# Mutating a minibinder against ribosomal-protein-alanine N-acetyltransferase

The target, a ribosomal-protein-alanine N-acetyltransferase from Bacteroidota: MLSLNFTPFPQLRTPRLLLRQLSVSDTNHLYYLRSQPDIMQYILRPLHKNAQETQQYIQMLNDNCAANESVNWAITLQSHPQQLIGTIGYVRMHKEDYRAEVGYLLHHHYHRQGLMHEALQAVLHYGFTTLQLNSVMAITAPANTGSNKTLEKCGFQQEGHLKESNFFEGAYYDSLYWALLARQYRR

The starting binder, 67 residues long: MLKFTREELQEADATLEGEEFQEYLDELARRNGIDPSDPEQNIAYGLLFIMVVGNDEMYEEARRLLQ

A model of the two together, with the target as the first chain:
């Protein structure tokens, strides 16, 4: 079984990014991301109705991290480390399988600049070297072409297309399943 | 008093990206007495951010909370 310890919090740096722990001071930046239908269109979760829901969500993420159940980072620019522009994390851990699911979200003002690819590379490096994962997986909507291309660029391979595998708010949605193995990851 | 017009914010939202957008937000914050490097002021900074990117309802609520 995978042995996890996220204390102290595992801050990560890239050339342009600081990946840090979320705090309640991120509430308004994250609330915008989690409340917008266009931003959340490929994430099958209810929109946050107010900033208080976002604050409670941040507390839940930090509680789960302190319990070594998951780890989530605020994505910030190194030049502006107080301003959350997105999130990335190992949102589900399969400890007996040495496997984790990665999830992420980025504000549209920061798309198409390679920032999510850069963040994902840092999280993968941490996962395969520090956490000793054997594999990382991701689940995407087929129509989320930006995320699908980011996963491909990071070396993920699509392993499945599950038809109507999710029921959400009265409709059925397909899922693409992606994976990257430790032996396929180099560096 | 807040030192901007809604039209200024909407134009920035529509035209700026990446570091230029972030630099605009920092200048907007400083112009309005908010230190973008101070963690204790990040809730207020976040309200300015919402005023730039949010819809009419979000803008009005953020404006009310910031004043």
């Amino acid at each position: 079984m995978l042995s996890l310890n996220f204390t102290p919090f595992p801050q990560l740096r890239t050339p342009r990014l600081l990946l840090r722990q979320l705090s309640v001071s991120d509430t308004n930046h994250l609330y915008y991301l989690r409340s917008q239908p266009d931003i959340m269109q490929y994430i099958l979760r209810p929109l946050h109705k107010n900033a208080q829901e976002t604050q409670q969500y941040i507390q839940m993420l930090n509680d789960n991290c302190a319990a070594n159940e998951s780890v989530n980072w605020a994505i910030t620019l190194q030049s502006h480390p107080q301003q959350l522009i997105g999130t990335i994390g190992y949102v589900r851990m399969h400890k007996e399988d040495y496997r984790a699911e990665v999830g992420y979200l980025l504000h549209h003002h920061y798309h198409r600049q390679g920032l999510m690819h850069e963040a994902l590379q840092a999280v993968l490096h941490y996962g395969f070297t520090t956490l000793q994962l054997n594999s990382v997986m991701a689940i995407t909507a087929p129509a989320n072409t930006g995320s699908n291309k980011t996963l491909e660029k990071c070396g993920f391979q699509q392993e499945g297309h599950l038809k109507e595998s999710n029921f959400f708010e009265g409709a059925y949605y397909d899922s693409l399943y992606w994976a990257l193995l430790a032996r396929q990851y180099r560096r | 008093m807040l030192k901007f017009t809604r039209e200024e914010l909407q134009e920035a939202d529509a035209t700026l990206e990446g570091e230029e957008f972030q630099e605009y937000l920092d200048e907007l914050a400083r112009r309005n007495g908010i230190d973008p490097s101070d963690p204790e002021q990040n809730i207020a900074y976040g309200l300015l951010f919402i005023m730039v990117v949010g819809n009419d309802e979000m803008y009005e609520e953020a404006r009310r909370l910031l004043q």

The target site includes a helical stretch carrying Ser25, Asn28, His29, Tyr31 and Tyr32, strand residues Leu77 and Ile85, and loops spanning Ser79 to Gln83 and His107 to Gln113. The binder's helix 3 lies along the helical stretch, helix 2 meets the loops, and helix 1 reaches His109.

All structures and binding outcomes here are computed predictions, with no affinity measurements behind them. Each round mutates the baseline, the best design so far, and is compared with it. Mutations always refer to the binder.

## Round 1: D13P + E19F + I50T

This combination is predicted to be strongly deleterious, and yields no reliable binding pose. In the baseline, Asp13 hydrogen-bonds to the target's His109, Glu19 hydrogen-bonds to its Ser79, and Ile50 packs against its Asn28. Proline may distort helix 1, phenylalanine cannot replace glutamate's hydrogen bond, and threonine offers less packing surface. Any of these could contribute.

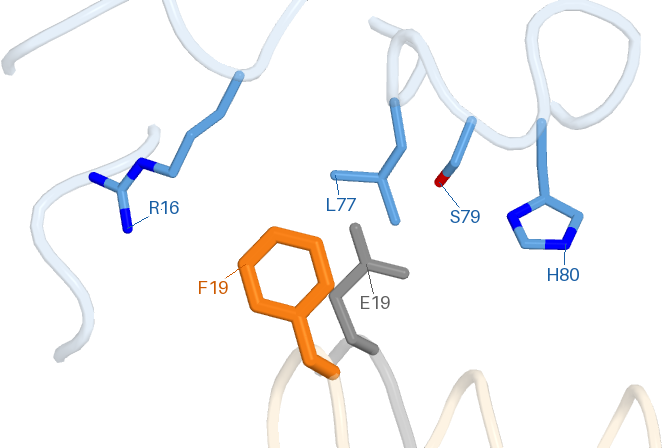
E19F near the target's Leu77, Ser79 and His80, with the old side chain gray, the new one orange and target residues blue. These views use one predicted model apiece and draw its polar contacts as dashes; the text goes by what most predictions agree on, which may be fewer bonds.

## Round 2: E19D + L47A + F49Y

The predicted effect is strongly deleterious, with no dependable pose. In helix 3, Leu47 normally touches the target's Asn28, while Phe49 rests against its His29, Tyr32 and His107. Alanine removes most of the first side chain, and tyrosine adds a hydroxyl that may not fit. Asp19 keeps its charge but may be too short to reach the target's Ser79.

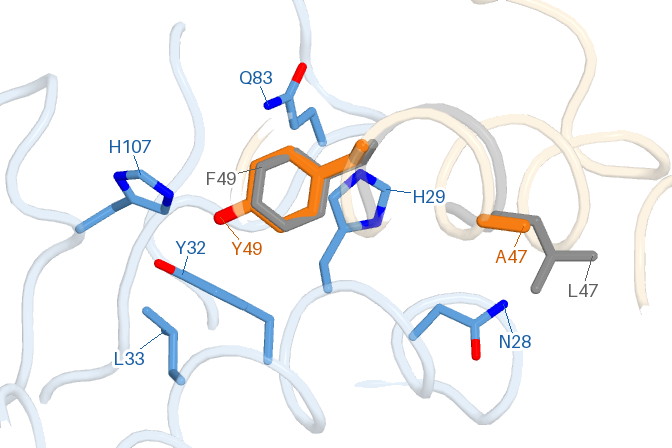
F49Y and L47A near the target's Asn28, His29, Tyr32 and His107.

## Round 3: E23H + I50E + M58Q

These mutations are predicted to be highly deleterious, leaving the binder's placement uncertain. Glu23 only grazes the target's His80, but Ile50 packs against its Asn28, and Met58, in helix 4, lies on its Tyr31 and Tyr32. Making both nonpolar side chains polar plausibly costs the benefit of burying them away from water.

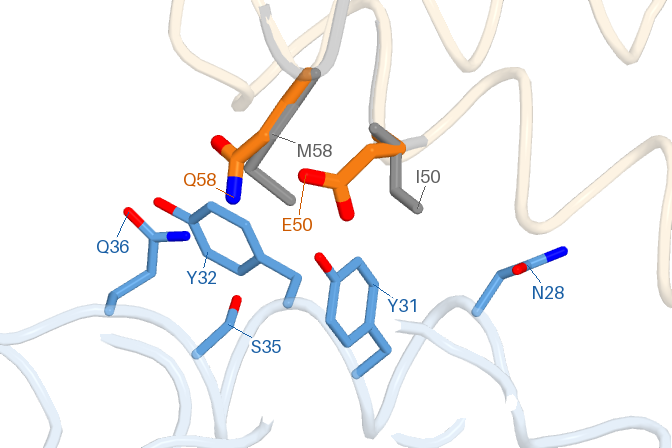
M58Q and I50E, overlaid on the baseline pose, near the target's Asn28, Tyr31 and Tyr32.

## Round 4: L16F + E17S

The prediction for this pair is strongly deleterious. Both positions sit in the loop after helix 1. Phe16 keeps leucine's backbone hydrogen bond to the target's His109, and Ser17, like glutamate, only brushes His109 and Gln113. These unchanged contacts do not explain the result.

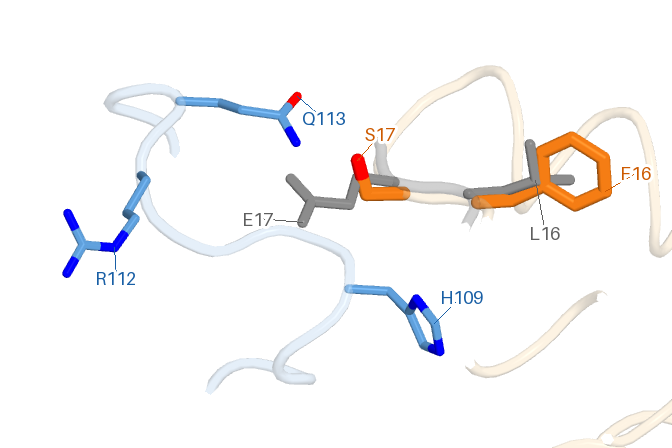
E17S and L16F beside the target's His109, Arg112 and Gln113.

## Round 5: Q22M + S37D

This pair is predicted to be beneficial and becomes the baseline. Gln22, in helix 2, packs against the target's Leu77, His80 and Gln83 and hydrogen-bonds to its Tyr110. Met22 gives up that bond and the Leu77 contact, packing instead against His80, Gln83 and Tyr110. The binder's Phe21 also loses touch with Tyr110.

A flexible, nonpolar side chain may suit this partly aromatic recess better than an amide. However, loop position 37 changes too, from a serine grazing the target's Gln82 to an aspartate with no lasting contact, so methionine cannot take sole credit.

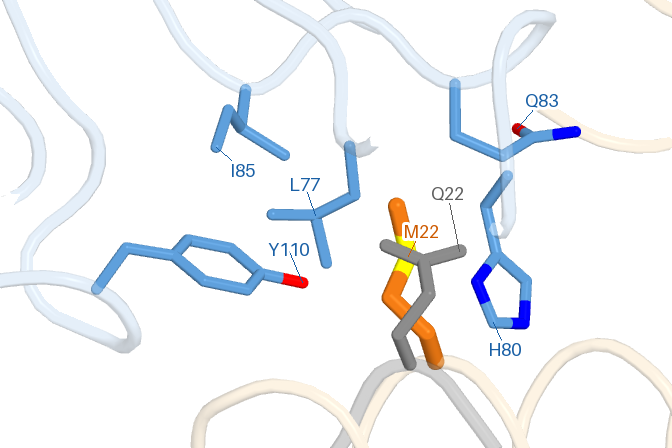
Q22M among the target's Leu77, His80, Gln83, Ile85 and Tyr110.

## Round 6: E23R + I50L

Together, these are predicted to be strongly deleterious. Arg23 remains marginal to the target's His80, while Leu50 keeps isoleucine's contact with Asn28 and adds Tyr31. The binder also gains contacts with Leu77 and Gln83, but its Asp13, Leu16 and Gly18 all lose hydrogen bonds to the target's His109. Losing that anchor may outweigh the gains.

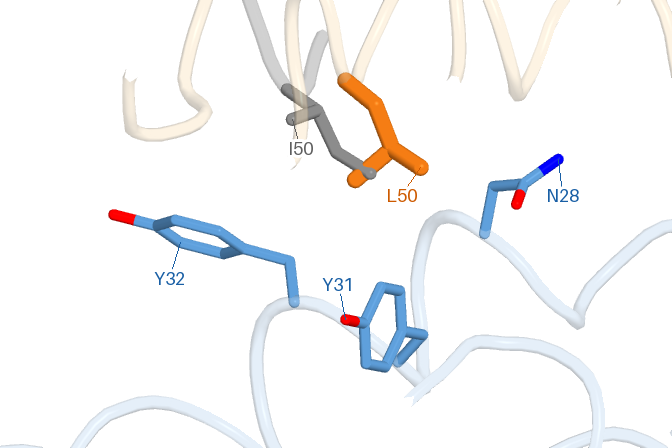
I50L beside the target's Asn28, Tyr31 and Tyr32.

## Round 7: E17D + F49L

A strongly deleterious effect is predicted. Asp17 gains a hydrogen bond to the target's His109, and Ile50 picks up its Tyr31. Leu49, however, reaches only the target's His29, where phenylalanine also reaches Tyr32 and His107. The smaller side chain probably cannot fill the space among these rings.

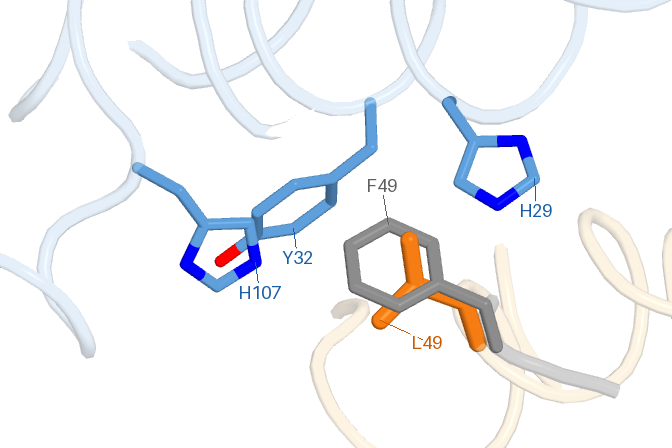
F49L beside the target's His29, Tyr32 and His107.

## Round 8: E17D + E23A

This pair is predicted to be neutral, so the baseline stays. Asp17 hydrogen-bonds to and packs against the target's His109, while Ala23 remains at the fringe of His80. The binder's Met22 gains contact with Leu77, and its Tyr45 replaces its Asn42 as a hydrogen-bond partner of Gln83. Since E17D is tolerated here, F49L is the likelier culprit in round 7.

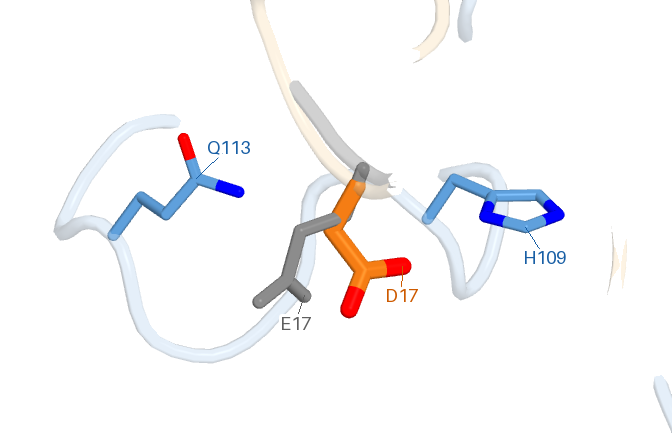
E17D beside the target's His109 and Gln113.

## Round 9: F21M + L47M + F49L

The triple mutant is predicted to be severely deleterious. Met21 preserves phenylalanine's packing against the target's His109, but Met47 barely reaches Asn28, and Leu49 again loses Tyr32 and His107. The shifts around Leu77 and Gln83 match those of neutral round 8, which points toward weaker packing along helix 3 as the cause.

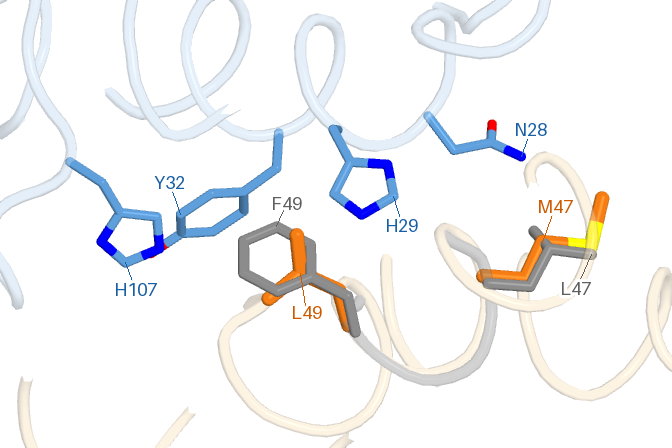
F49L and L47M near the target's Asn28, His29, Tyr32 and His107.

## Round 10: I43E + V53S

These substitutions are predicted to be strongly deleterious, and no trustworthy pose emerges. In the baseline's helix 3, Ile43 packs against the target's Ser25 and Val53 against its Tyr32, and their backbones hydrogen-bond to Asn28 and Tyr32, respectively. Polar replacements could still make backbone bonds, so lost nonpolar packing is the more plausible explanation.

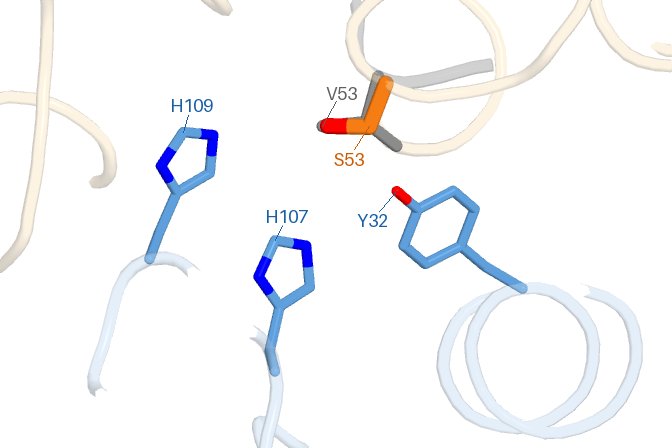
V53S near the target's Tyr32, His107 and His109.

## Round 11: D38F + P39V

The predicted outcome is deleterious, though less so than the earlier losses. Position 38 makes no stable target contact as either residue, and Val39 packs against the target's Gln82 as proline does. The contacts offer no explanation, but proline's rigidity may help shape this loop before helix 3.

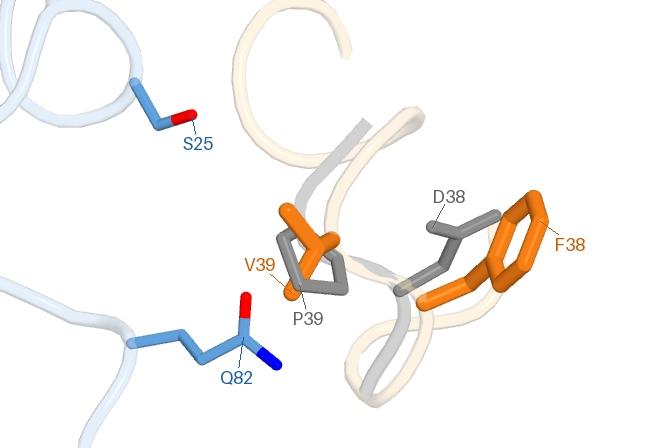
P39V and D38F near the target's Ser25 and Gln82.

## Round 12: D37Y + I50K

This variant is predicted to be strongly deleterious, with no convincing pose. Asp37 has no stable target contact to lose, whereas Ile50 packs against the target's Asn28. Lysine brings a charge into that packed position, a likely penalty, although tyrosine could also disturb the binder's loop.

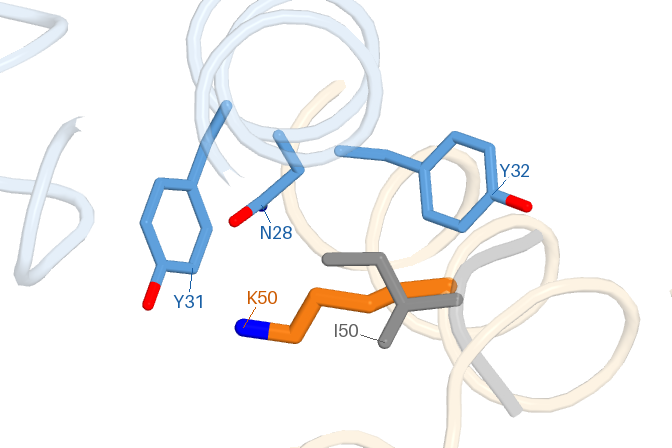
I50K near the target's Asn28, Tyr31 and Tyr32.

## Round 13: L16I + E19Q + M22I

Though chemically conservative, this set is predicted to be highly deleterious and leaves the pose unresolved. In the baseline, Leu16's backbone bonds to the target's His109, Glu19 bonds to its Ser79, and Met22 lies against its His80, Gln83 and Tyr110. Glutamine removes a charge, and isoleucine, branched near the backbone, may lack methionine's reach. The individual effects cannot be separated.

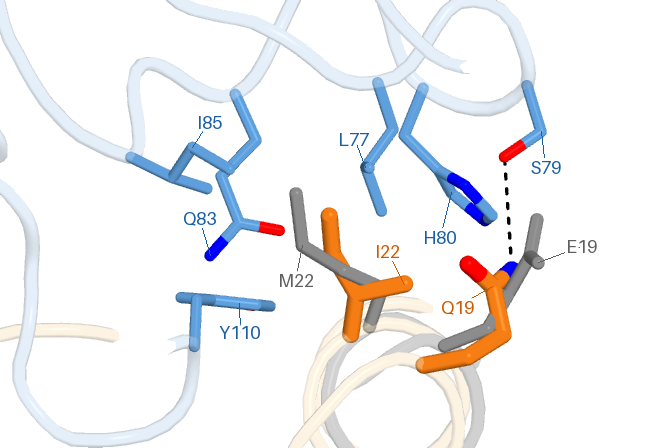
M22I and E19Q near the target's Ser79, His80, Gln83 and Tyr110.

## Round 14: I43K + Y45R + I50S

The combined effect is predicted to be strongly deleterious, without a credible pose. Ile43, Tyr45 and Ile50 normally pack against the target's Ser25, Gln83 and Asn28, respectively. Two positive charges and a small hydroxyl probably strip too much nonpolar surface from helix 3. Even polar target residues can be good packing partners for hydrophobic side chains.

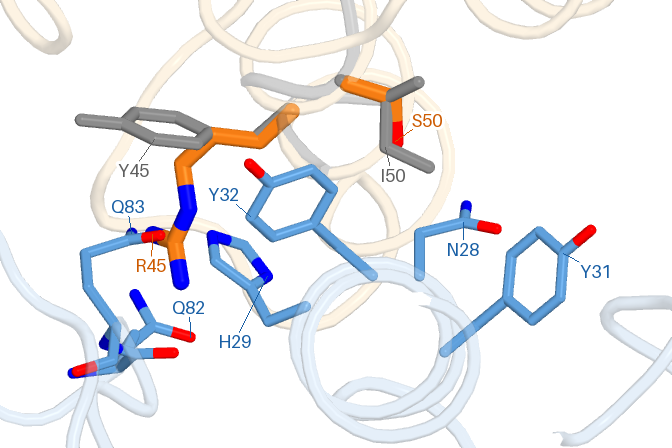
I50S and Y45R, overlaid on the baseline pose, near the target's Asn28, His29 and Gln83.

## Round 15: N42G + V53T

Here the prediction is strongly deleterious, and the binder cannot be placed with confidence. Asn42 hydrogen-bonds to the target's Gln83 and to the backbone of its Ser25 and Gln82, bridging two parts of the site. Glycine removes that side chain and may loosen helix 3. Threonine resembles valine in shape but introduces a hydroxyl where Val53 packs against the target's Tyr32.

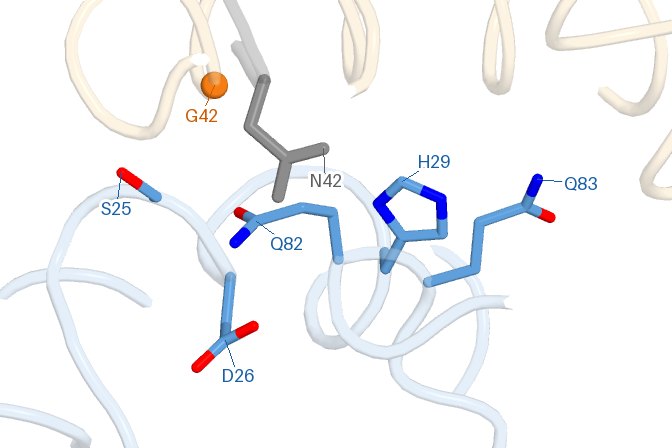
N42G near the target's Ser25, Gln82 and Gln83.

## Round 16: D13E + D38N + Y45F

These mutations are predicted to be beneficial and are carried forward. Glu13 keeps aspartate's hydrogen bond to the target's His109 and adds one through the backbone. Asn38 just brushes the target's Gln82, while Phe45 keeps tyrosine's packing against Gln83 and gains His29.

Elsewhere, the binder's Met22 gains packing against Leu77 and a backbone bond to Gln83, its Leu25 meets Gln83, and its Asn42 loses its bond to Gln83. Removing the hydroxyl may let ring 45 settle more closely, but no variant isolates any of these mutations.

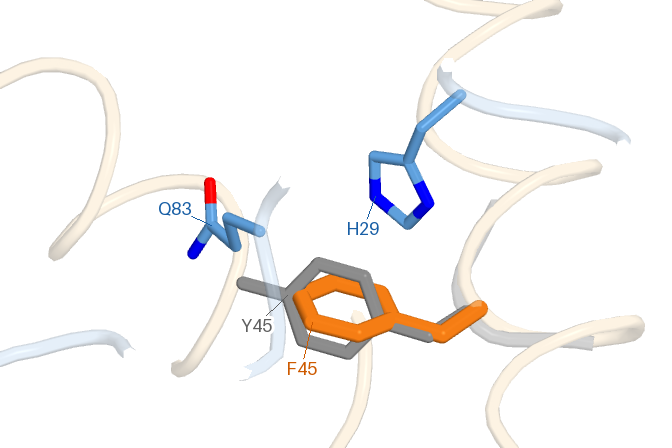
Y45F beside the target's His29 and Gln83.

## The resulting design

The best design carries D13E + Q22M + S37D + D38N + Y45F: MLKFTREELQEAEATLEGEEFMEYLDELARRNGIDPDNPEQNIAFGLLFIMVVGNDEMYEEARRLLQ

Its modelled interface is confident, and its predicted binding is far better than that of the starting design.

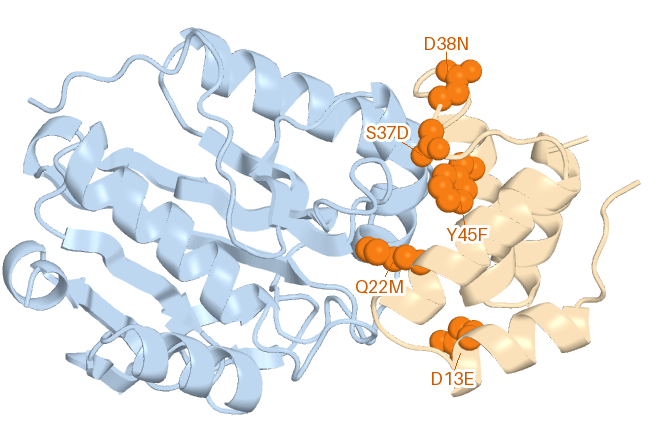
The whole final complex, with the target pale blue, the binder pale orange and side chains that differ from the start as orange spheres.

## What this target wants from a binder

Along the target's helical stretch, the predictions favor nonpolar side chains on the binder: Ile43 against Ser25, Leu47 and Ile50 against Asn28, Val53 against Tyr32, and Met58 against Tyr31 and Tyr32. Phenylalanine suits position 49, against His29 and Tyr32, and position 45, against His29 and Gln83. Flexible Met22 fits the recess around the target's Leu77, His80, Gln83, Ile85 and Tyr110.

They also favor keeping the binder's polar anchors: an acidic residue at 13 and the Gly18 backbone for the target's His109, Glu19 for its Ser79, and Asn42 for the backbone of its Ser25 and Gln82.

The predictions argue against charged or small polar replacements on the packing face of helix 3, shrinking Phe49, and loosening the hold on the target's His109. Even conservative swaps, or changes in the binder's loops that leave contacts intact, can carry a predicted cost. Because every round combines mutations, these preferences remain inferences about individual positions.